# Nanobody mutations against a LuxR-type protein

The target is an HTH LuxR-type domain-containing protein from Desulfuromonadales, and the binder is a nanobody.

Target sequence: MSVNLVIFGRTYLFAEGLARLLSDSVNYQIVGIACDDDDMKALLRKNNIDIVVTDHPECCSLLEAVLGTGHPKILLLSDNDKNPLLYDELKEMISKGLAGIMPKMGDSQLLKKAILKLQSGEFWIDHKTIGSILTNFNQEQKKISLTKKEKEILKYVCSGESNKSIAEKLFISEQTVKSHCNHLFKKFGVPNRMKLAIIAAKFTATSTHKSNLSTNGQLQ

Starting nanobody: QVKLQESGGGLVQPGESLTLSCAVSVRSFILLNFGWYRQAPGKQREMVASITLNGITNYLDSVKGRFTVSRDNTKNTVKLQMNSLKPEDTAIYYCNAETLYVKEAGDYWGQGTQVTVSS

Structure prediction before any mutation:
């Protein structure tokens, strides 16, 4: 029997392009596409789905919430070069049923190969993507040398403070706070403030501080 | 919106062949599964052949080996090749499309084309 696929994309243009790319084989069948959570839930209810191909990083959490641990296998198409996936993010996704990762800009033959590997029960990750994740993990484990001012700013970033609030508390300009944040991005090897806060929770805070940061980071 | 227009019906003798064609007009939603259905007078509409986006086909048992469904996404056409036609194949034939999109639930139907196989 052919494998039932669903495509869960952020845009219909991407999802349609992917569906056309995957339509030249009878080894699997695309049974629907969705671009939001409600449509994805509707597909899950109507269909027996074996694999979800998605560029939604939140797909694992959605399927676990709707179906529990017996949900379809998930293949994530990731923009890892521009928004590198952290080791702890990968661990969480795997615990929620992620079965494979590949680059969003990858070769179409690689995508078809990954689907067949997931069908056979294998976890699939391309060599370049795993190399990038392991490099980031090693950087997370390194002891990073921070100045006293950098430590103070990092503490407030993990607490979800705005640059304005940090500037007021440290008696420096907002522009100076931004400059220190940019230096921290480089020192931690992260592309943005949200990823900095995730990594920095391991340096400066217990699990309770990590929880606060997650809430504020989503809103800002 | 999907619009479907059948052509190729007509009057034929038993044992002859016809090719039905379905022209498919789409703007935004092109991911479709297709089917050919037929309805004889006084009978229920029945599926004759279907073809999915991936090219998986199914046929009514009585037409297997005689009918072939195909699709050409570059030409936006779906065809039904009907060989070895019998009087029992006399019906109005309809092209059907089912969307793969949740928000576009429902079927699309053509107007139908008459196929008549004389006795």
């Amino acid at each position: 029997m052919s494998v039932n696929l669903v495509i869960f994309g952020r845009t219909y243009l991407f999802a349609e392009g992917l569906a056309r790319l995957l339509s030249d084989s009878v080894n699997y069948q695309i049974v629907g596409i969705a671009c939001d959570d409600d449509d994805m839930k509707a597909l899950l209810r109507k269909n027996n789905i074996d694999i979800v191909v998605t560029d939604h990083p939140e797909c694992c959490s959605l399927l676990e919430a709707v179906l529990g641990t017996g949900h379809p296998k998930i293949l994530l198409l990731s923009d890892n070069d521009k928004n590198p996936l952290l080791y702890d993010e990968l661990k969480e996704m795997i615990s929620k049923g992620l079965a494979g990762i590949m680059p969003k800009m990858g070769d179409s033959q690689l995508l078809k190969k990954a689907i067949l590997k997931l069908q056979s029960g294998e976890f699939w990750i391309d060599h370049k993507t795993i190399g990038s994740i392991l490099t980031n993990f090693n950087q997370e484990q390194k002891k990073i040398s921070l100045t006293k001012k950098e430590k103070e700013i990092l503490k407030y970033v993990c607490s979800g403070e705005s640059n304005k609030s940090i500037a007021e508390k440290l008696f420096i300009s907002e522009q100076t706070v931004k400059s220190h944040c940019n230096h921290l991005f480089k020192k931690f090897g992260v592309p943005n403030r949200m990823k900095l806060a995730i990594i920095a929770a391991k340096f400066t805070a217990t699990s309770t501080h990590k929880s606060n940061l997650s809430t504020n980071g989503q809103l800002q | 919106q999907v619009k479907l227009q059948e052509s190729g019906g007509g009057l034929v003798q038993p044992g002859e062949s016809l090719t039905l064609s379905c022209a498919v007009s789409v703007r935004s939603f092109i991911l479709l599964n297709f089917g050919w259905y037929r309805q004889a007078p006084g009978k229920q509409r029945e599926m004759v052949a279907s073809i999915t986006l991936n090219g998986i086909t199914n046929y009514l048992d009585s037409v297997k080996g005689r009918f072939t469904v195909s699709r050409d996404n570059t030409k936006n056409t779906v065809k039904l090749q009907m060989n070895s036609l019998k009087p029992e194949d006399t019906a109005i034939y309809y092209c059907n499309a089912e969307t793969l999109y949740v928000k576009e639930a429902g079927d699309y139907w053509g107007q139908g084309t008459q196929v008549t196989v004389s006795s």

The site includes a helical stretch of the target from Y12 to S23, a loop, a largely strand-like segment from Y28 to A34, and the nearby D36, D39 and L43. Numbering runs sequentially along each chain and follows no antibody scheme.

Every structure and effect here comes from comparing computed models, and nothing was measured. Each mutant is made from, and judged against, the best design so far, called the reference.

## 1. L31P

Say we engineer L31P into the binder's CDR1, where leucine rests against target E16. Is the prediction a gain, a loss or no real change in binding?

A gain, and this mutant becomes the reference. Proline touches target A19 and I33, while binder F29 replaces binder I30 against target R20. Binder L53 loses contact with target I30. Proline restricts the backbone and may settle CDR1 into a better-fitting shape.

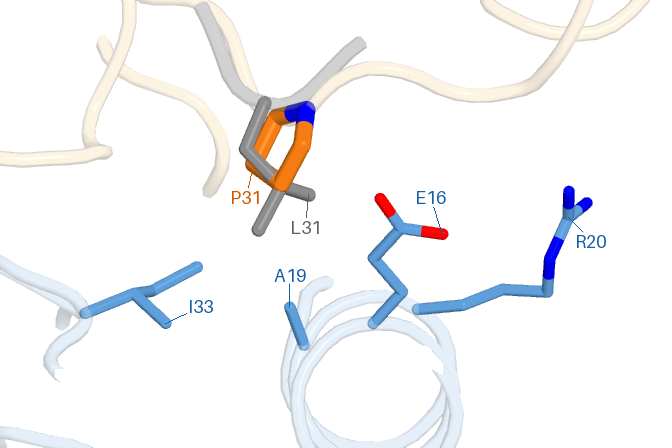
L31P near target E16, A19, R20 and I33, with the old side chain gray, the new one orange and target residues blue. Each close-up shows one of several predicted models, with close polar atoms joined by dashes; some don't hold up in repeat predictions, and the text doesn't count them.

## 2. N54V and Y101S

Binder N54, in CDR2, hydrogen-bonds to the backbone of target L22, S25, Y28 and I30. Binder Y101, in CDR3, touches target Y12 and I33 and hydrogen-bonds to E16. Do N54V and Y101S weaken the predicted hold?

Yes, greatly, and no reliable pose emerges. Valine's side chain cannot hydrogen-bond and serine lacks the ring, so either mutation could be responsible.

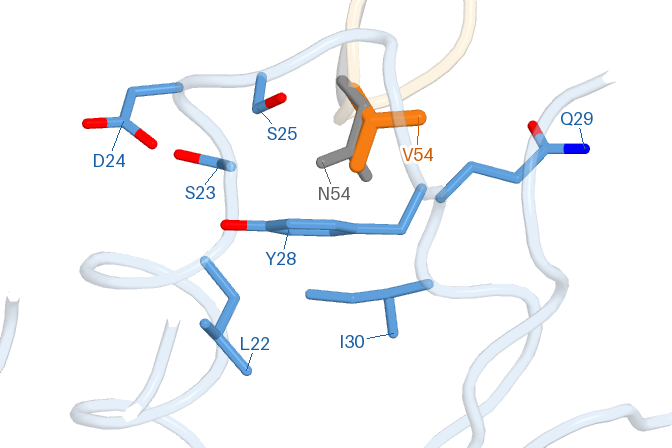
N54V overlaid on the reference pose, near target L22, S25, Y28 and I30.

## 3. F29D

Binder F29, in CDR1, lies against target R20. Does F29D cost any predicted binding?

Yes, binding is expected to fall. Aspartate only grazes target E16 and R20, although binder P31 now reaches E16. An acid might seem a good partner for arginine, but a broad ring probably covers this surface better, and E16 may repel the charge.

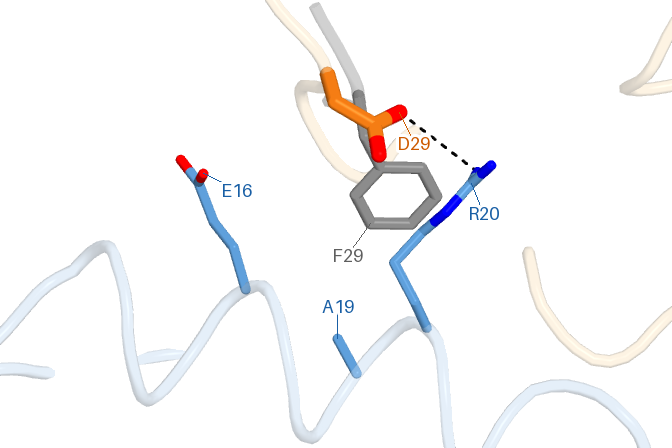
F29D near target E16, A19 and R20.

## 4. L53Y

Binder L53, in CDR2, touches target S23. What does L53Y do to predicted affinity?

It reduces it sharply. Tyrosine touches target A19, S23 and I30, while binder P31 loses target I33. The ring may crowd CDR1, though the contacts alone do not explain so large a drop.

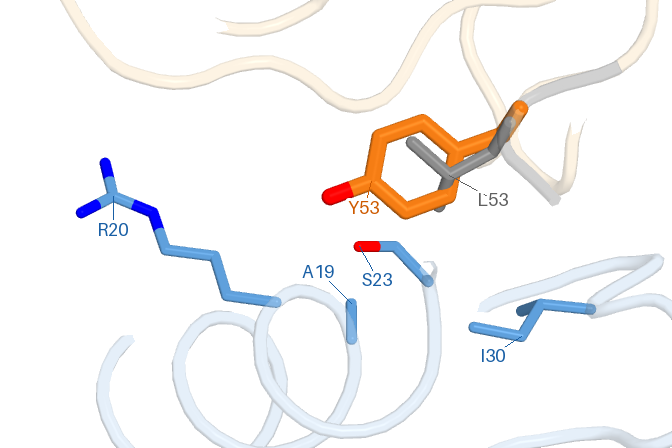
L53Y near target A19, R20, S23 and I30.

## 5. L100V and K103R

In CDR3, binder L100 lies along target I30 to I33 and forms a backbone hydrogen bond with I33. Binder K103 makes a salt bridge with target D36 and touches D39. Can L100V with K103R be regarded as beneficial?

No, the pair is predicted to be highly detrimental, and the model cannot place the binder with confidence. Both mutations keep the chemical class, so shape may be the problem, but their effects are not separated here.

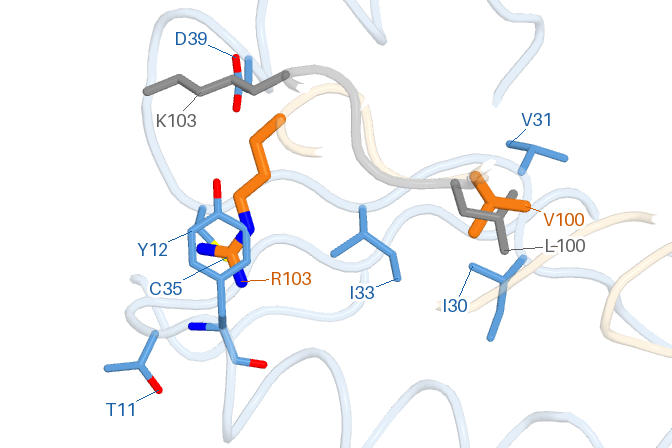
L100V and K103R overlaid on the reference pose, near target I30, V31, I33 and D39.

## 6. G55F

Say we introduce G55F in CDR2, where the binder's glycine just brushes target V26. Does predicted binding rise, fall or stay level?

It falls steeply, leaving no dependable pose. Glycine allows backbone angles that other residues resist, so phenylalanine may distort the turn carrying binder N54.

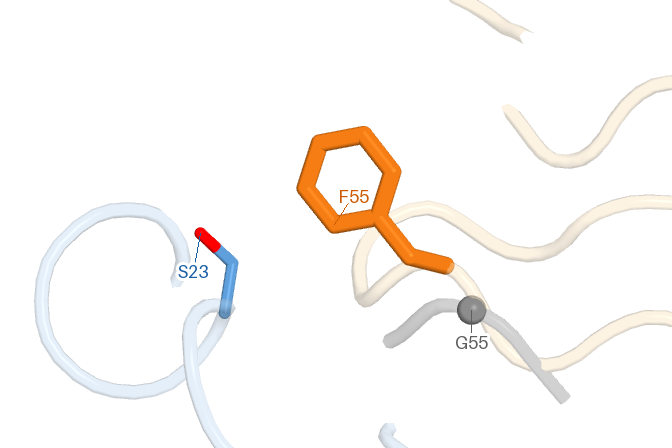
G55F near target S23.

## 7. F29Y and V102A

Binder F29 contacts target R20, and binder V102, in CDR3, contacts target D39 and L43. Do F29Y and V102A loosen the hold?

No, the predicted hold becomes firmer, and both enter the reference. Tyrosine covers target E16 and R20. Alanine keeps valine's contacts and adds a backbone hydrogen bond with target I33, perhaps because a smaller residue lets the chains approach. Binder L100 loses target G32, and binder K103 loses target D36 and D39. Neither mutation can take sole credit.

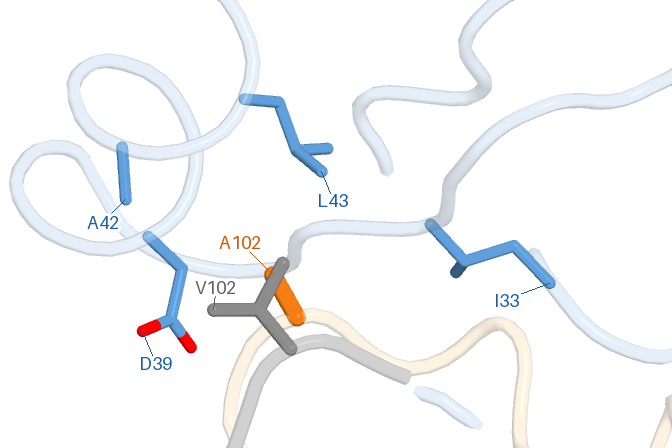
V102A near target I33, D39, A42 and L43.

## 8. P31V

Binder P31 sits against target A19 and I33. Does P31V cost anything?

Yes, some predicted binding is lost. Valine finds no steady contact, and CDR1 rearranges: binder S28 and I30 meet target R20, while binder Y29 leaves target E16 and R20. Binder I56 also loses target V26. Since leucine also trails proline here, loop shape probably matters more than hydrophobicity.

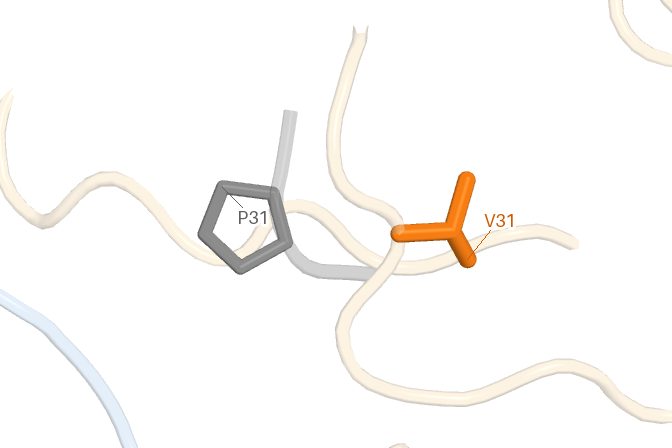
P31V with the previous binder overlaid on the new pose, and no target residue near enough to draw.

## 9. I56R and A102P

Binder I56, in CDR2, rests on target V26 and Q29, while binder A102 pairs its backbone with target I33. What do I56R and A102P do to modelled affinity?

They reduce it severely, and the pose becomes uncertain. Proline has no backbone NH to donate, and arginine brings charge to a partly hydrophobic contact. Either could do the damage.

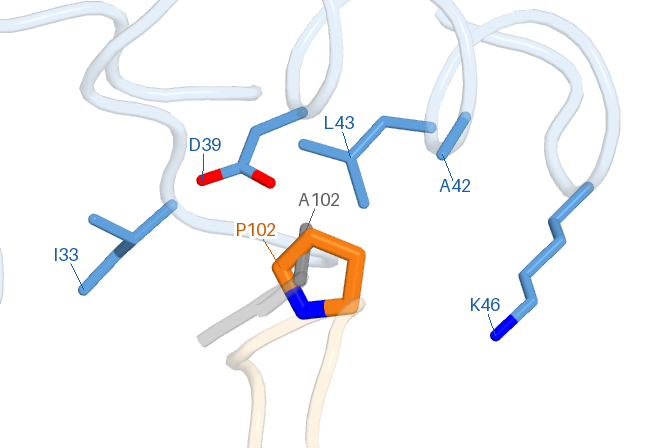
A102P near target I33, D39, A42, L43 and K46.

## 10. N54D and A102S

Binder N54 bonds to the target backbone from L22 to I30, and binder A102 touches target I33, D39 and L43. Are N54D and A102S beneficial?

No, predicted binding is far worse, with no trustworthy pose. Aspartate cannot donate hydrogen bonds to backbone carbonyls as asparagine can. That is a plausible cause, but serine's added polarity may contribute.

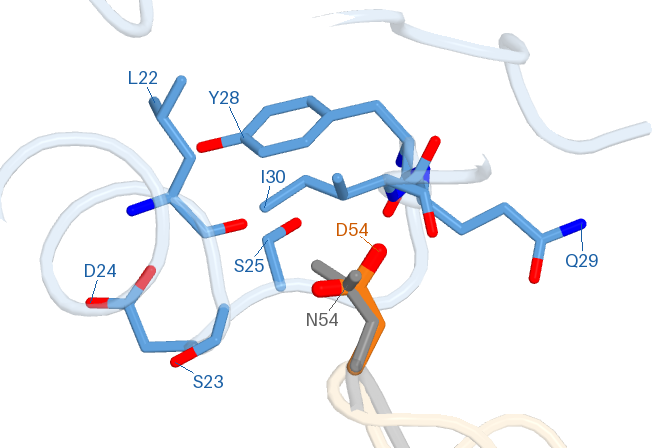
N54D overlaid on the reference pose, near target L22, S25, Y28 and I30.

## 11. T99N and Y101W

Say we make T99N and Y101W in CDR3. Binder T99 has no steady contact, while binder Y101 meets target Y12, E16 and I33. Is a gain, a loss or no change expected?

A gain, and both are carried forward. Tryptophan gives up the hydrogen bond to target E16 but spreads across Y12, A15, E16, I33 and C35. Binder L53 regains target I30. The larger ring is the likelier cause, as binder N99 makes no steady contact, but an indirect effect remains possible.

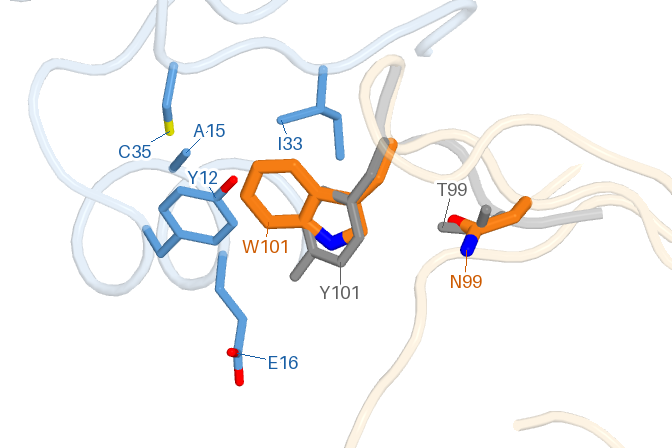
Y101W and T99N, shown with target Y12, A15, E16, I33 and C35.

## 12. I56L

Binder I56 touches target V26 and Q29. Does I56L weaken the hold?

No, the predicted hold is about the same, and the reference keeps isoleucine. Leucine retains target Q29 but not V26, suggesting that the V26 contact adds little.

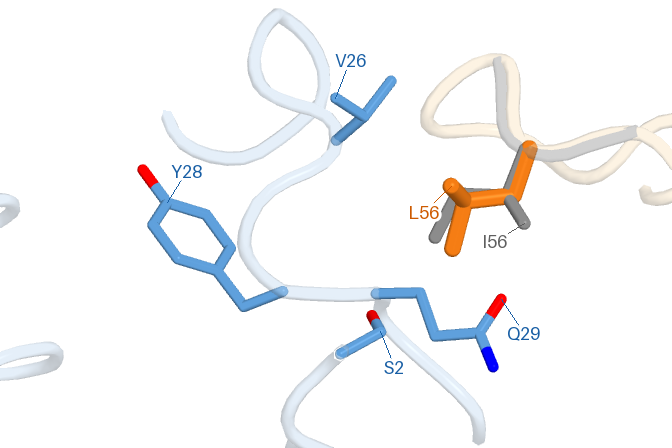
I56L near target S2, V26, Y28 and Q29.

## 13. Y29F and W101Y

Binder Y29 covers target E16 and R20, and binder W101 spans target Y12, A15, E16, I33 and C35. Do Y29F and W101Y carry a cost?

Yes, predicted binding drops. Phenylalanine keeps tyrosine's contacts and adds target A19, and binder K103 touches target D39, but binder Y101 reaches only target Y12 and I33. That smaller footprint is the likelier cause, though it is not isolated.

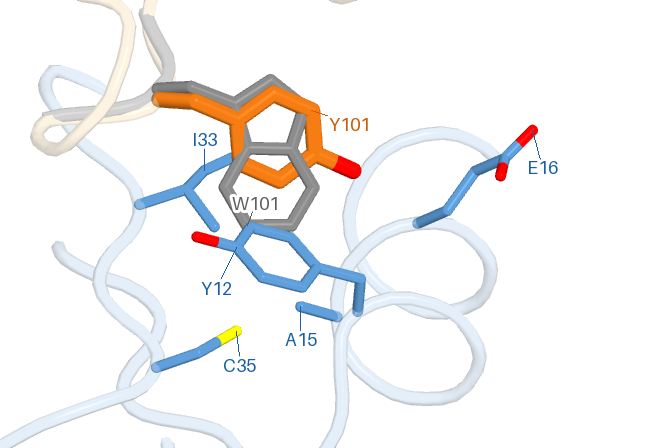
W101Y near target Y12, A15, E16, I33 and C35.

## 14. L100V

Binder L100 contacts target I30 and V31 and pairs its backbone with I33. What does L100V alone do to predicted affinity?

It lowers it drastically, and no convincing pose remains. Valine is shorter and branches next to the backbone, so it may fit poorly against the strand. This mutation could account for mutant 5, leaving the effect of K103R unknown.

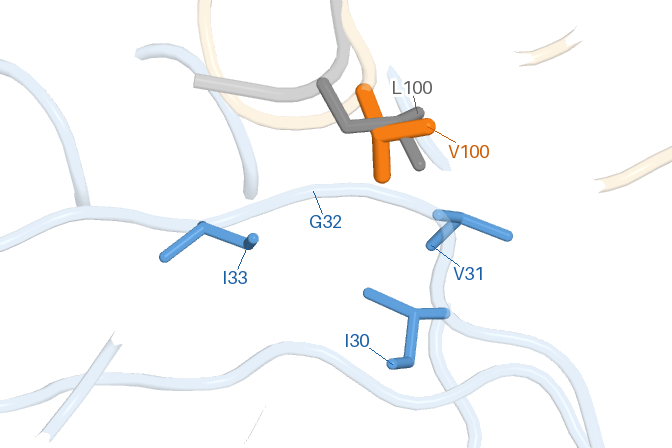
L100V overlaid on the reference pose, near target I30, V31, G32 and I33.

## 15. P31N and I56F

Binder P31 now touches target I33, and binder I56 touches target V26 and Q29. Can P31N with I56F be counted as beneficial?

No, the pair is modelled as strongly detrimental. Asparagine keeps target I33, and phenylalanine adds target S2 and Y28. However, binder Y29 loses target R20, and binder N54 trades its backbone partner Y28 on the target for S23. A looser CDR1 or a displaced CDR2 may outweigh the extra contacts.

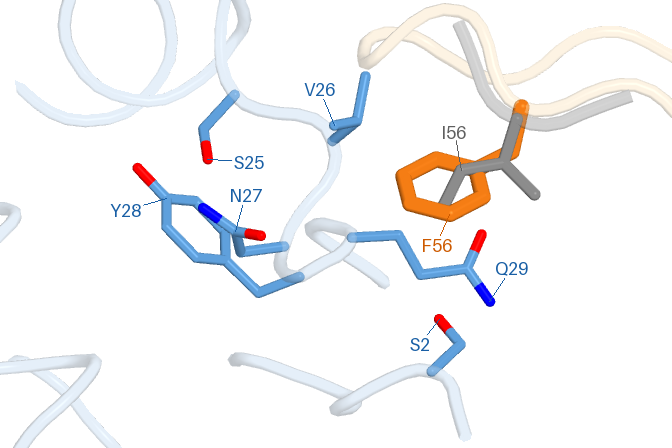
I56F near target S2, V26, Y28 and Q29.

## 16. Y29W

Say we put Y29W into the binder, where tyrosine lies on target E16 and R20. Does predicted binding rise, fall or hold?

It rises, and this mutant becomes the reference. Tryptophan keeps both contacts and adds target A19. Its broad ring probably covers more of the helix, including the nonpolar stems of the charged side chains.

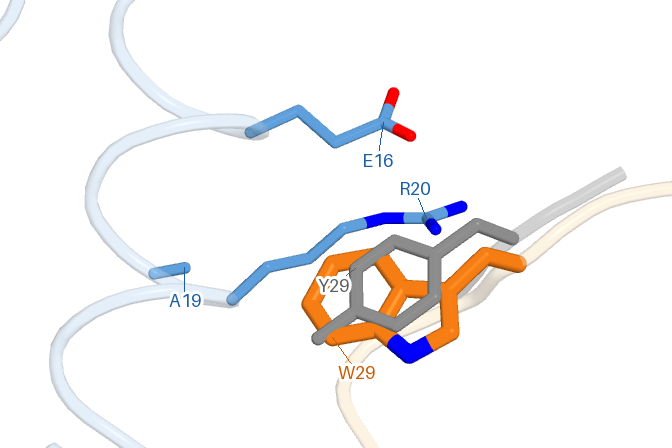
Y29W near target E16, A19 and R20.

## 17. N54Y

Binder N54 bonds to the backbone of target L22, S25, Y28 and I30 and touches S23 and Q29. Does N54Y reduce the hold?

Yes, the predicted hold is much reduced, with no credible pose. Tyrosine is probably too large for this niche and cannot reproduce the amide's bonds. The mutants carrying valine or aspartate here also fit a need for a compact donor.

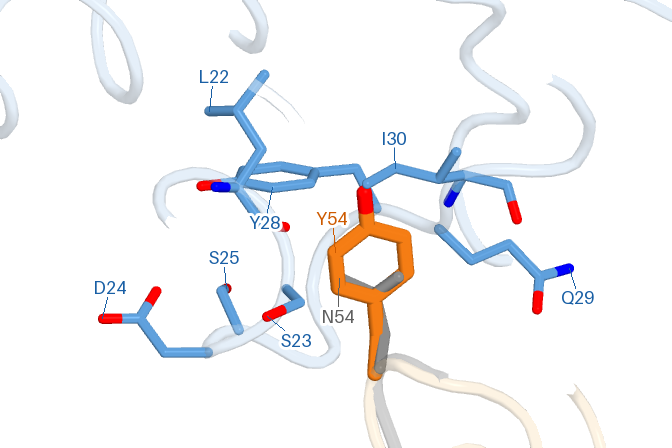
N54Y overlaid on the reference pose, near target L22, S25, Y28 and I30.

## What this target wants

Mutant 16 is the best design overall, differing from the start by F29W, L31P, T99N, Y101W and V102A. It is predicted to bind far better, with a confidently modelled interface.

Final nanobody: QVKLQESGGGLVQPGESLTLSCAVSVRSWIPLNFGWYRQAPGKQREMVASITLNGITNYLDSVKGRFTVSRDNTKNTVKLQMNSLKPEDTAIYYCNAENLWAKEAGDYWGQGTQVTVSS

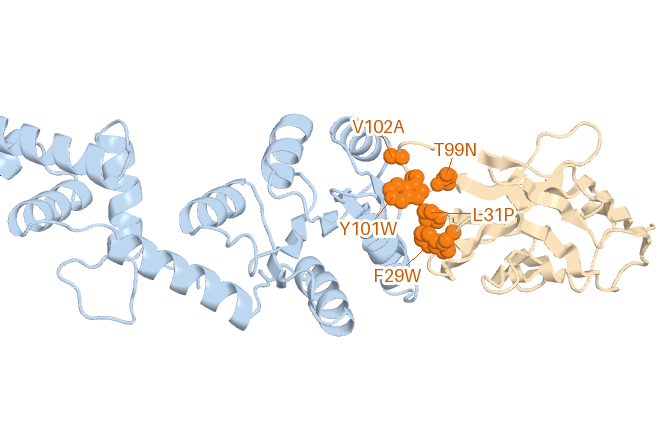
The final complex, with the target pale blue, the binder pale orange and the mutated side chains as orange spheres.

The predictions favor broad aromatic rings on the target's Y12 to S23 helix: tryptophan at binder 29 and, with less direct evidence, at 101. Proline at binder 31 appears to hold CDR1 in place.

In CDR2, they favor keeping N54 to bond with the target backbone, flanked by L53 and G55. Binder 56 accepts isoleucine or leucine. In CDR3, they favor L100 and probably a small alanine at 102, both pairing their backbones with target I33. The best model also has binder T52 hydrogen-bonded to target Q29 and binder K103 in a salt bridge with target D36, though neither is tested alone.

The predictions argue against aspartate at binder 29, valine at 31 or 100, and aromatic rings at 53, 54 or 55. Proline or serine at 102 and arginine or phenylalanine at 56 are suspect, but appear only alongside other mutations.